# Designing a minibinder for a peptidase S24/S26 domain

The surface this binder covers is a patch of β-strands and flanking loops, with hydrophobic side chains in the middle and charged ones around the rim. It belongs to a Peptidase S24/S26A/S26B/S26C domain-containing protein from Pseudomonadota. All structures and binding effects here are computed, and none is measured in a laboratory.

Target sequence: MTGNQEHAEIKSCAEAEPYALRVIGDSMAPEFLEGHILIVDPAMPPQHGAYVIIDYQGETTFRQFILENGRKFLKALNSAYPVVELVENYSMRGVVVQRASRRRKDHKHYY

Starting binder, 73 residues: QDFADGDPVRLDDEGWRAQVFILDPRRVVIVFEHENDPLLSSFLVRLDDRNRGGRLSERELRRAFREFLRRRQ

Modelled complex:
């Protein structure tokens, strides 16, 4: 079941160049605040706990990827947002490897 | 002159700046941003073996900026 859904991810990796996004909203607060810059690496495989940009059910979102007992979930760090289980096809847009802002002190590496 | 990882660098008097992010010895991401515009533009730069690990020169940054501006027209 889960193997079929990951087939779509494999096809999307052909043009996997790192890129930057700006955080909008508060779903990943307090670690990621609106206006923060994310550096995203599409070639990096997501592990449990990774912060990811992901397409699921027609929506692109920024969430924490949770892998438990063979089940996959998207979790917002802000507890006001629901946990979503990945039960259909999805497309991983990349793993967040850095956070930054216009201020040097906000720069943080993940991985 | 090499740029420190993540440090903002002013590019011109019109409000453009850059930040340079080192991913590994051969991959650097440049982010261009206008000071009053929330939109980002980012570019991967691949460094050859002679450029030594994530170190982008000012000439390389300025060339990337000129190319970025040219593509916006």

Each design edits the template, the best binder so far, which carries forward unless a design replaces it. Residues belong to the binder unless marked as the target's.

## Design 1: L40I

What does moving a branch in this loop side chain do?

Prediction: The edit is predicted to strengthen binding, and this design becomes the template. I40 keeps leucine's contacts with target L21, R22 and I37 and adds target A20, suggesting a closer hydrophobic fit.

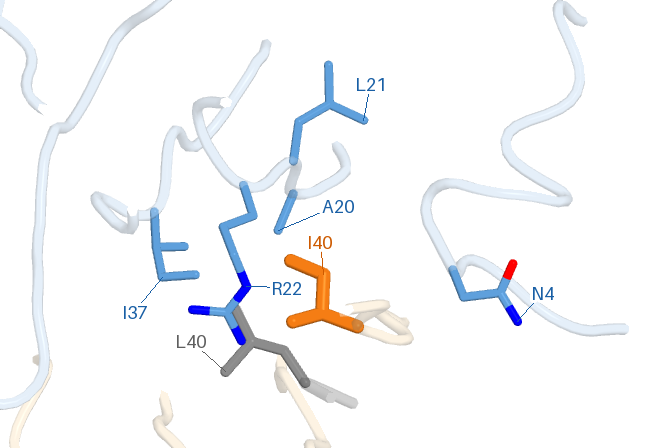
L40I beside target A20, L21, R22 and I37, with the old side chain gray, the new one orange and target residues blue. Only one of the repeated predictions is pictured each time, with dashes for its possible hydrogen bonds; the description keeps to bonds found in a majority of the models.

## Design 2: R17K + L23V + V29D

How do these strand edits fare?

Prediction: Expect a much weaker binder, with no reliable placement on the target. In the template, L23 and V29 cover target P18, and V29 also meets target I39. Burying aspartate there is plausibly costly, though no edit is isolated.

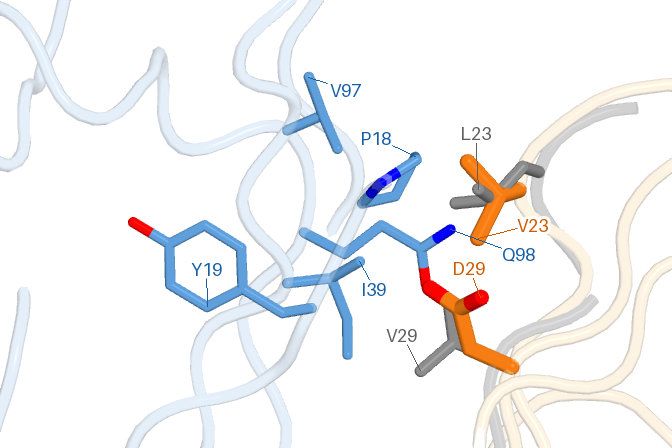
L23V and V29D, laid onto the template's pose, near target P18 and I39.

## Design 3: E33R + F43L + R71Y

What follows from a charge reversal and two peripheral edits?

Prediction: Binding is predicted to weaken. E33 forms salt bridges with target R22 and R102, whereas R33 puts positive charge near the latter, a likely source of repulsion. Neither L43 nor Y71 engages the target consistently.

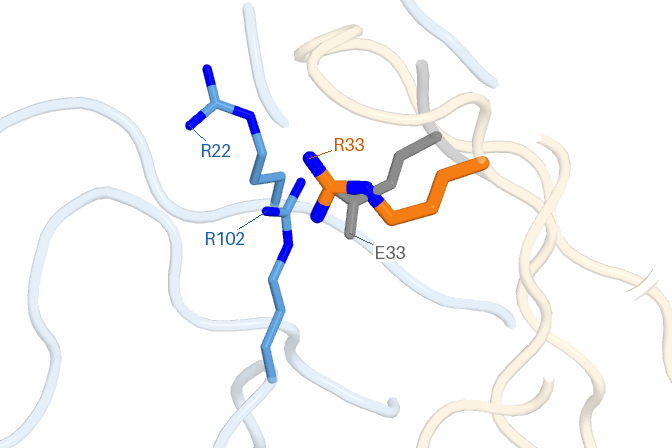
E33R with target R22 and R102.

## Design 4: P8E + I22V + I30V

What happens when a proline goes and two isoleucines shrink?

Prediction: This is expected to be a stronger binder, and it becomes the template. E8 only grazes target R102, which proline rested against, V22 keeps the backbone hydrogen bond to target Q98, and position 30 stays off the interface. The gain may be indirect: G6's backbone now bonds to target R104, and S42 reaches target Y19.

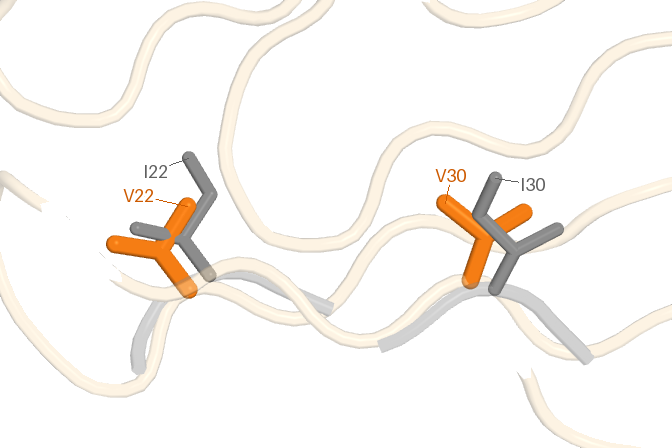
I22V and I30V, with no target residue close enough to draw.

## Design 5: E8Q + V22R + L23F

How do an amide, an arginine and an aromatic ring fare together?

Prediction: They are predicted to strengthen binding, and all three enter the template. Q8 lies against target R102 and hydrogen-bonds to its backbone. F23 extends leucine's contact with target P18 to target D41, while position 22 keeps its backbone bond. R27 also gains a salt bridge with target E17, and V31 meets target I37. No single edit can take the credit.

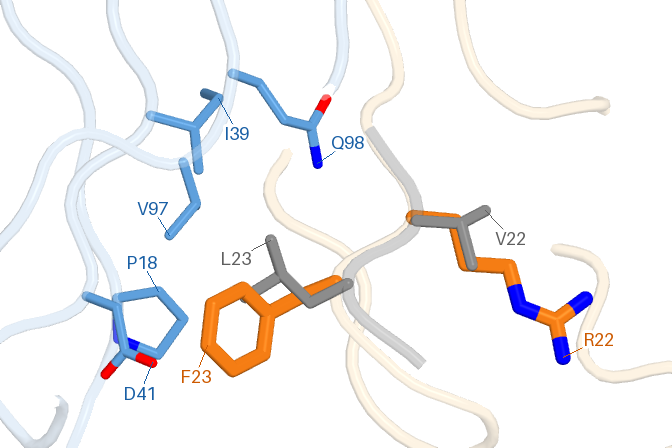
L23F and V22R near target P18, D41 and Q98.

## Design 6: Q19H + F23E + V29M

What do these replacements across two strands do?

Prediction: Predicted binding weakens sharply. H19 gains contact with target I37 and M29 with target Y19, but E23 brings negative charge close to target D41. S42 also loses its hold on target A20. Repulsion and crowding may both contribute.

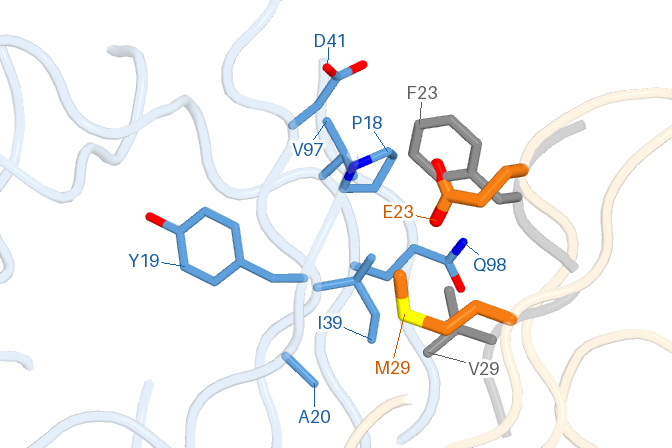
F23E and V29M near target P18, Y19, I39 and D41.

## Design 7: Q8M + R17A + R27Y

What if three polar side chains become more hydrophobic?

Prediction: The result is expected to be a far weaker binder. M8 still touches target R102, but its side chain cannot replace glutamine's hydrogen bond. Y27 forfeits the salt bridge with target E17. These losses apparently outweigh any relief from removing R17's charge beside target R102.

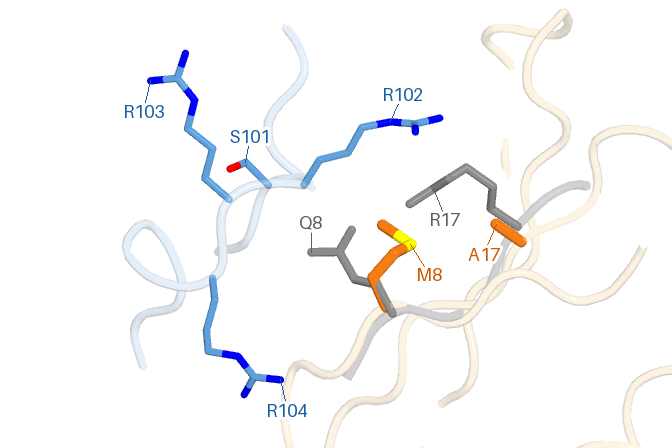
Q8M and R17A near target S101, R102 and R104.

## Design 8: R22N + I40V + S42K

How does the binder respond to two shorter side chains and a longer one?

Prediction: Binding is predicted to weaken greatly, and the complex cannot be modelled with confidence. Valine may underfill I40's site, while lysine may crowd the spot where S42 hydrogen-bonds to target A20's backbone.

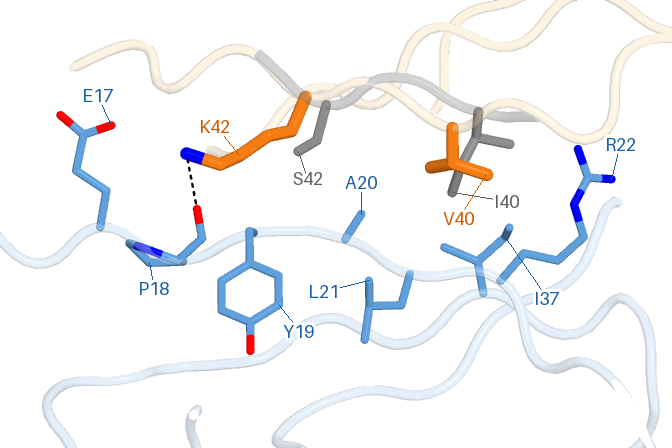
I40V and S42K near target Y19, A20, L21 and I37.

## Design 9: F23N

What does a small amide do in place of the ring?

Prediction: This edit alone is predicted to weaken binding greatly. N23 leaves target P18 and D41 for target V97 and Q98, hydrogen-bonding to the latter. L44 also loses target P18. The new bond seems a poor exchange for covering that nonpolar proline.

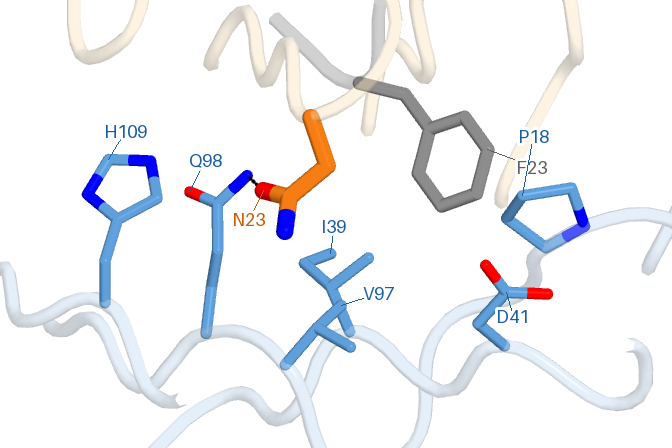
F23N with target P18, D41, V97 and Q98.

## Design 10: D5A

What is the effect of trimming this loop aspartate?

Prediction: Expect a much weaker binder. D5 hydrogen-bonds to target H109 and, through its backbone, to target R104. Alanine loses both links, and G6's bond to target R104 goes too, suggesting that aspartate positions the whole segment.

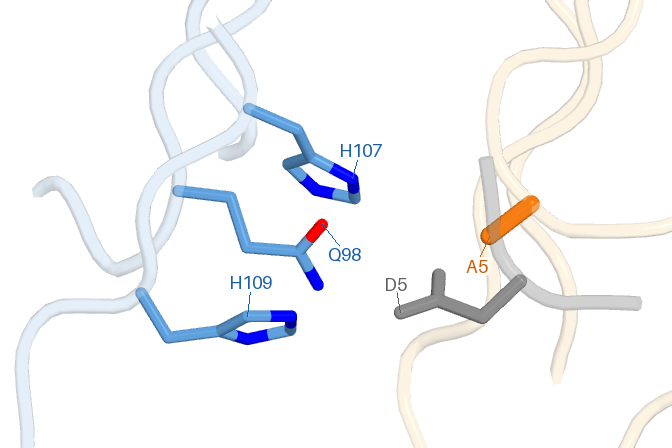
D5A near target H107 and H109.

## Design 11: R17L + R27H + I40Q

How does replacing two arginines and an isoleucine play out?

Prediction: A large weakening of binding is predicted. Polar Q40 leaves isoleucine's hydrophobic site, and both H27 and R46 lack the template's salt bridges with target E17. L17 merely brushes target R102, offering little in return.

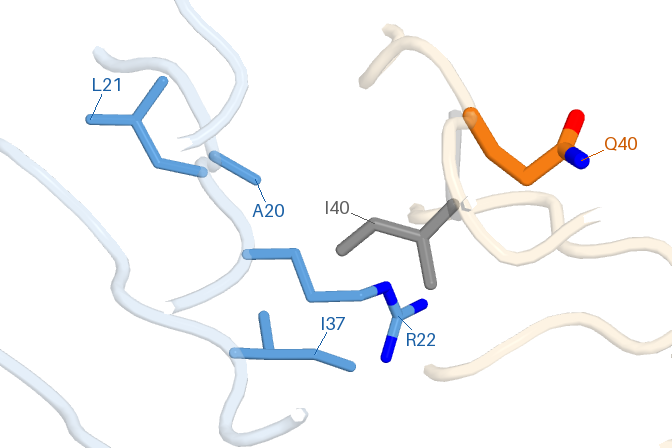
I40Q with target A20, L21, R22 and I37.

## Design 12: D5Q

What changes with a longer, neutral side chain here?

Prediction: The edit is predicted to weaken binding, though less than alanine. Q5 keeps the backbone bond to target R104 and adds hydrogen bonds to target Q98 and H107. It loses target H109, however, and G6 loses target R104, so the new bonds seem to compensate only partly.

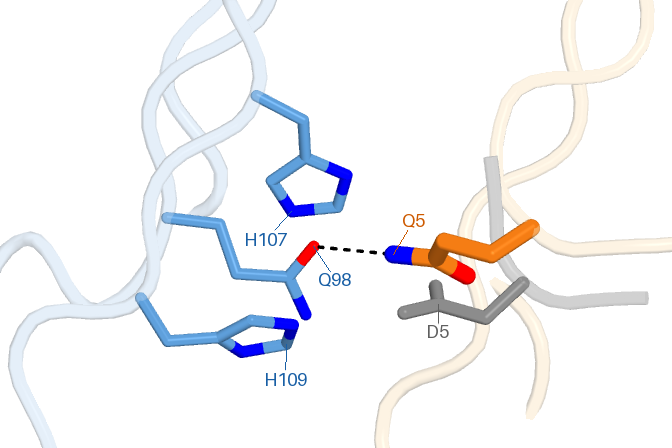
D5Q with target Q98, H107 and H109.

## Design 13: F21E + I40F + S42D

What do two acids and a relocated phenylalanine do?

Prediction: This is expected to be a far weaker binder, with an uncertain binding position. F21 nestles among target I37, I39, A100 and H107, a largely nonpolar site that probably suits glutamate poorly. F40 and D42 may also disrupt the fit around target A20.

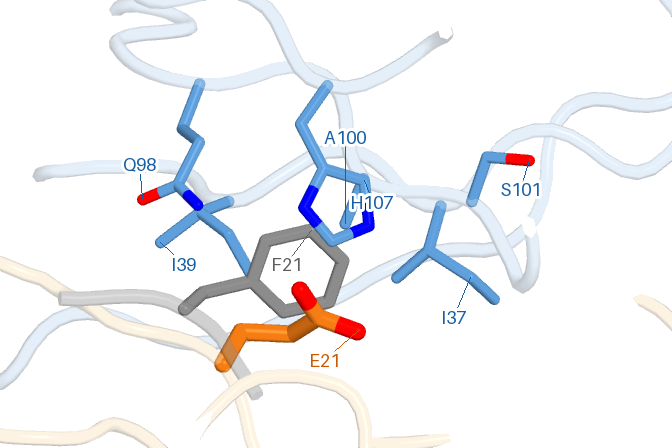
F21E among target I37, I39, A100 and H107.

## Design 14: D7E + R27H + V29F

How do a longer acid and two rings fare?

Prediction: Together they are predicted to weaken binding substantially. E7 loses aspartate's salt bridge with target R104, and H27 loses arginine's with target E17. F29 adds contacts with target Y19 and A20, but F21 and V31 part from target I37, perhaps displaced by its bulk.

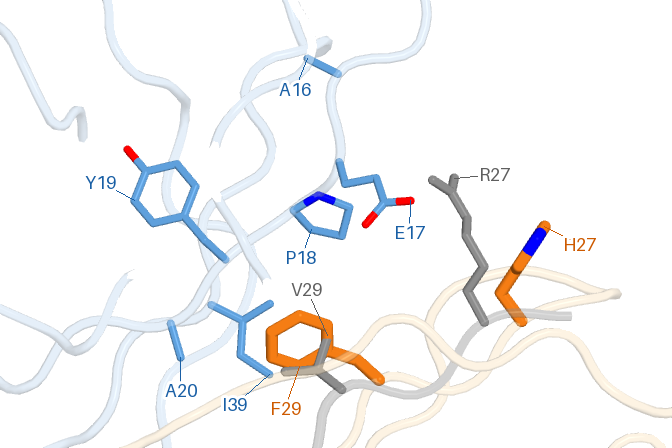
V29F and R27H near target E17, P18, Y19 and I39.

## Design 15: F21M + R27M + S42V

What happens with three nonpolar replacements?

Prediction: Modelled binding is far weaker, and no dependable arrangement emerges. The edits remove F21's ring, the charge R27 offers target E17, and the hydroxyl S42 offers target A20. Hydrophobicity alone seems unable to replace them.

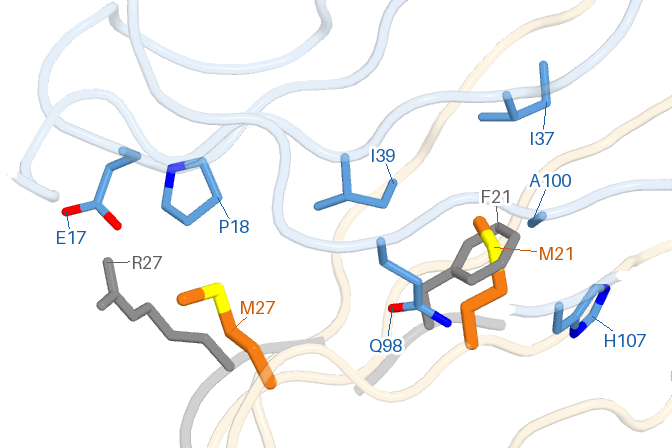
F21M and R27M near target E17, I37, I39 and H107.

## Design 16: D7L + Q8E + F23I

What comes of shifting an acid along the strand and replacing a ring?

Prediction: Expect a weaker binder. E8 gains a salt bridge with target R102 but loses glutamine's hydrogen bond, while D7's bridge and both backbone bonds to target R104 disappear. I23 keeps target P18 but loses target D41.

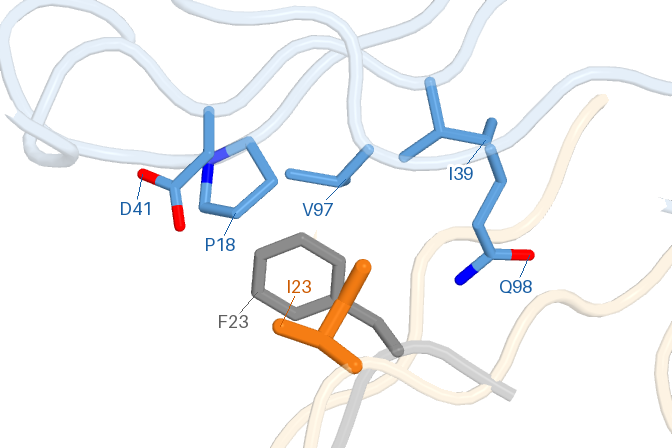
F23I with target P18 and D41.

## Design 17: D7E + F23I + I40R

How does a loop arginine fare alongside these strand edits?

Prediction: The combination is predicted to weaken binding severely. R40 abandons the hydrophobic site, possibly repelled by target R22, which also loses its bond to P38's backbone. E7 misses target R104, and I23 touches only target P18.

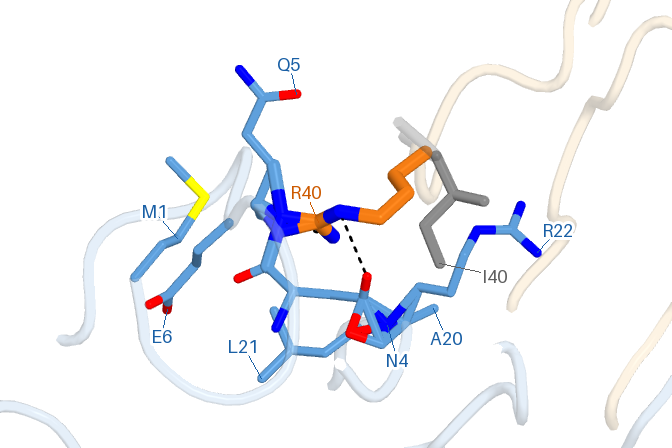
I40R near target A20, L21 and R22.

## Design 18: D5G + R22P + L47R

What do glycine, proline and a loop arginine do together?

Prediction: Binding is predicted to weaken. G5 loses aspartate's bonds to target R104 and H109. P22 preserves the backbone bond to target Q98, and position 47 remains off the interface. The contacts do not explain why this costs less than D5A.

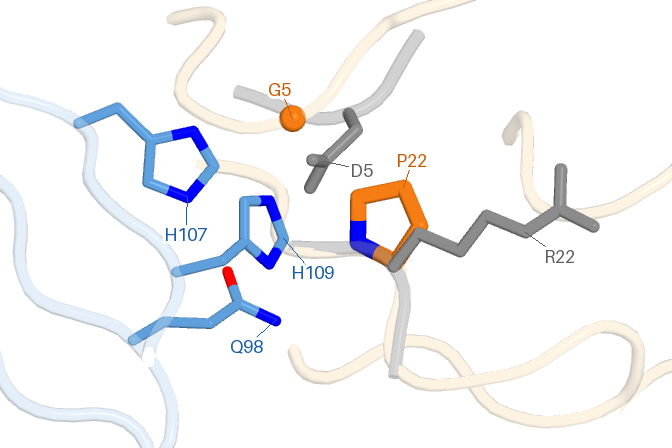
D5G and R22P near target Q98, H107 and H109.

## Design 19: E33Y

What does tyrosine do in place of this glutamate?

Prediction: Predicted binding is about unchanged, and the template stays. Y33 gives up the salt bridges with target R22 and R102 without forming lasting contacts. Those bridges may be worth little, or their loss may be offset as R17 no longer sits near target R102.

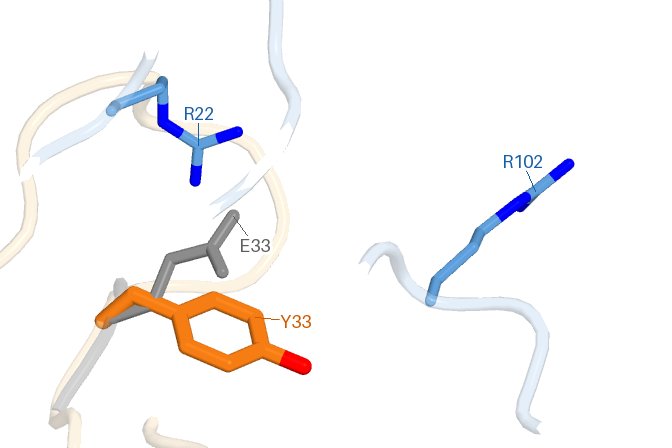
E33Y with target R22 and R102.

## What this target wants from a binder

Design 5 is the best overall and is expected to be a far stronger binder than the start. Its net edits are P8Q + I22R + L23F + I30V + L40I.

Final sequence: QDFADGDQVRLDDEGWRAQVFRFDPRRVVVVFEHENDPLISSFLVRLDDRNRGGRLSERELRRAFREFLRRRQ

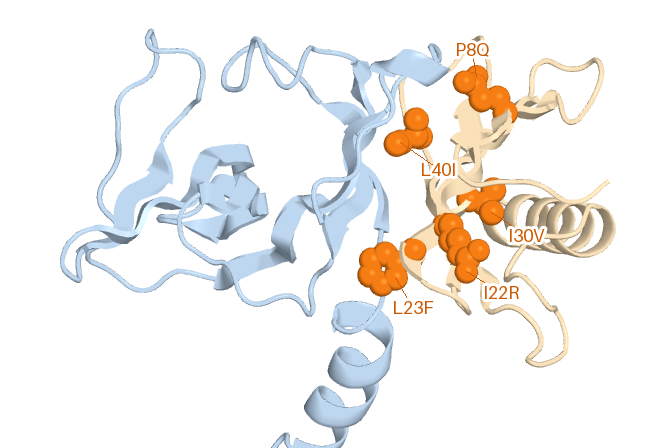
The final complex, with the target pale blue, the binder pale orange and side chains that differ from the start as orange spheres.

The predictions favor a closely fitted hydrophobic center: F21 against target I37, I39, A100 and H107, F23 and compact V29 over target P18, and I40 against target A20, L21, R22 and I37. Beside it, small S42 bonds to target A20's backbone.

At the rim, they favor D5 for target H109 and R104, D7 for target R104, Q8 for target R102, and R27 for target E17. Position 22 binds through its backbone and accepts varied side chains, while position 33 tolerates glutamate or tyrosine.

The predictions argue against polar or charged residues at 21, 23, 29 and 40, against replacing D5, and more tentatively against positive charge at 33. Single edits support the preferences at 5, 23 and 40 and the tolerance at 33. The rest are inferred from combined edits and are less certain.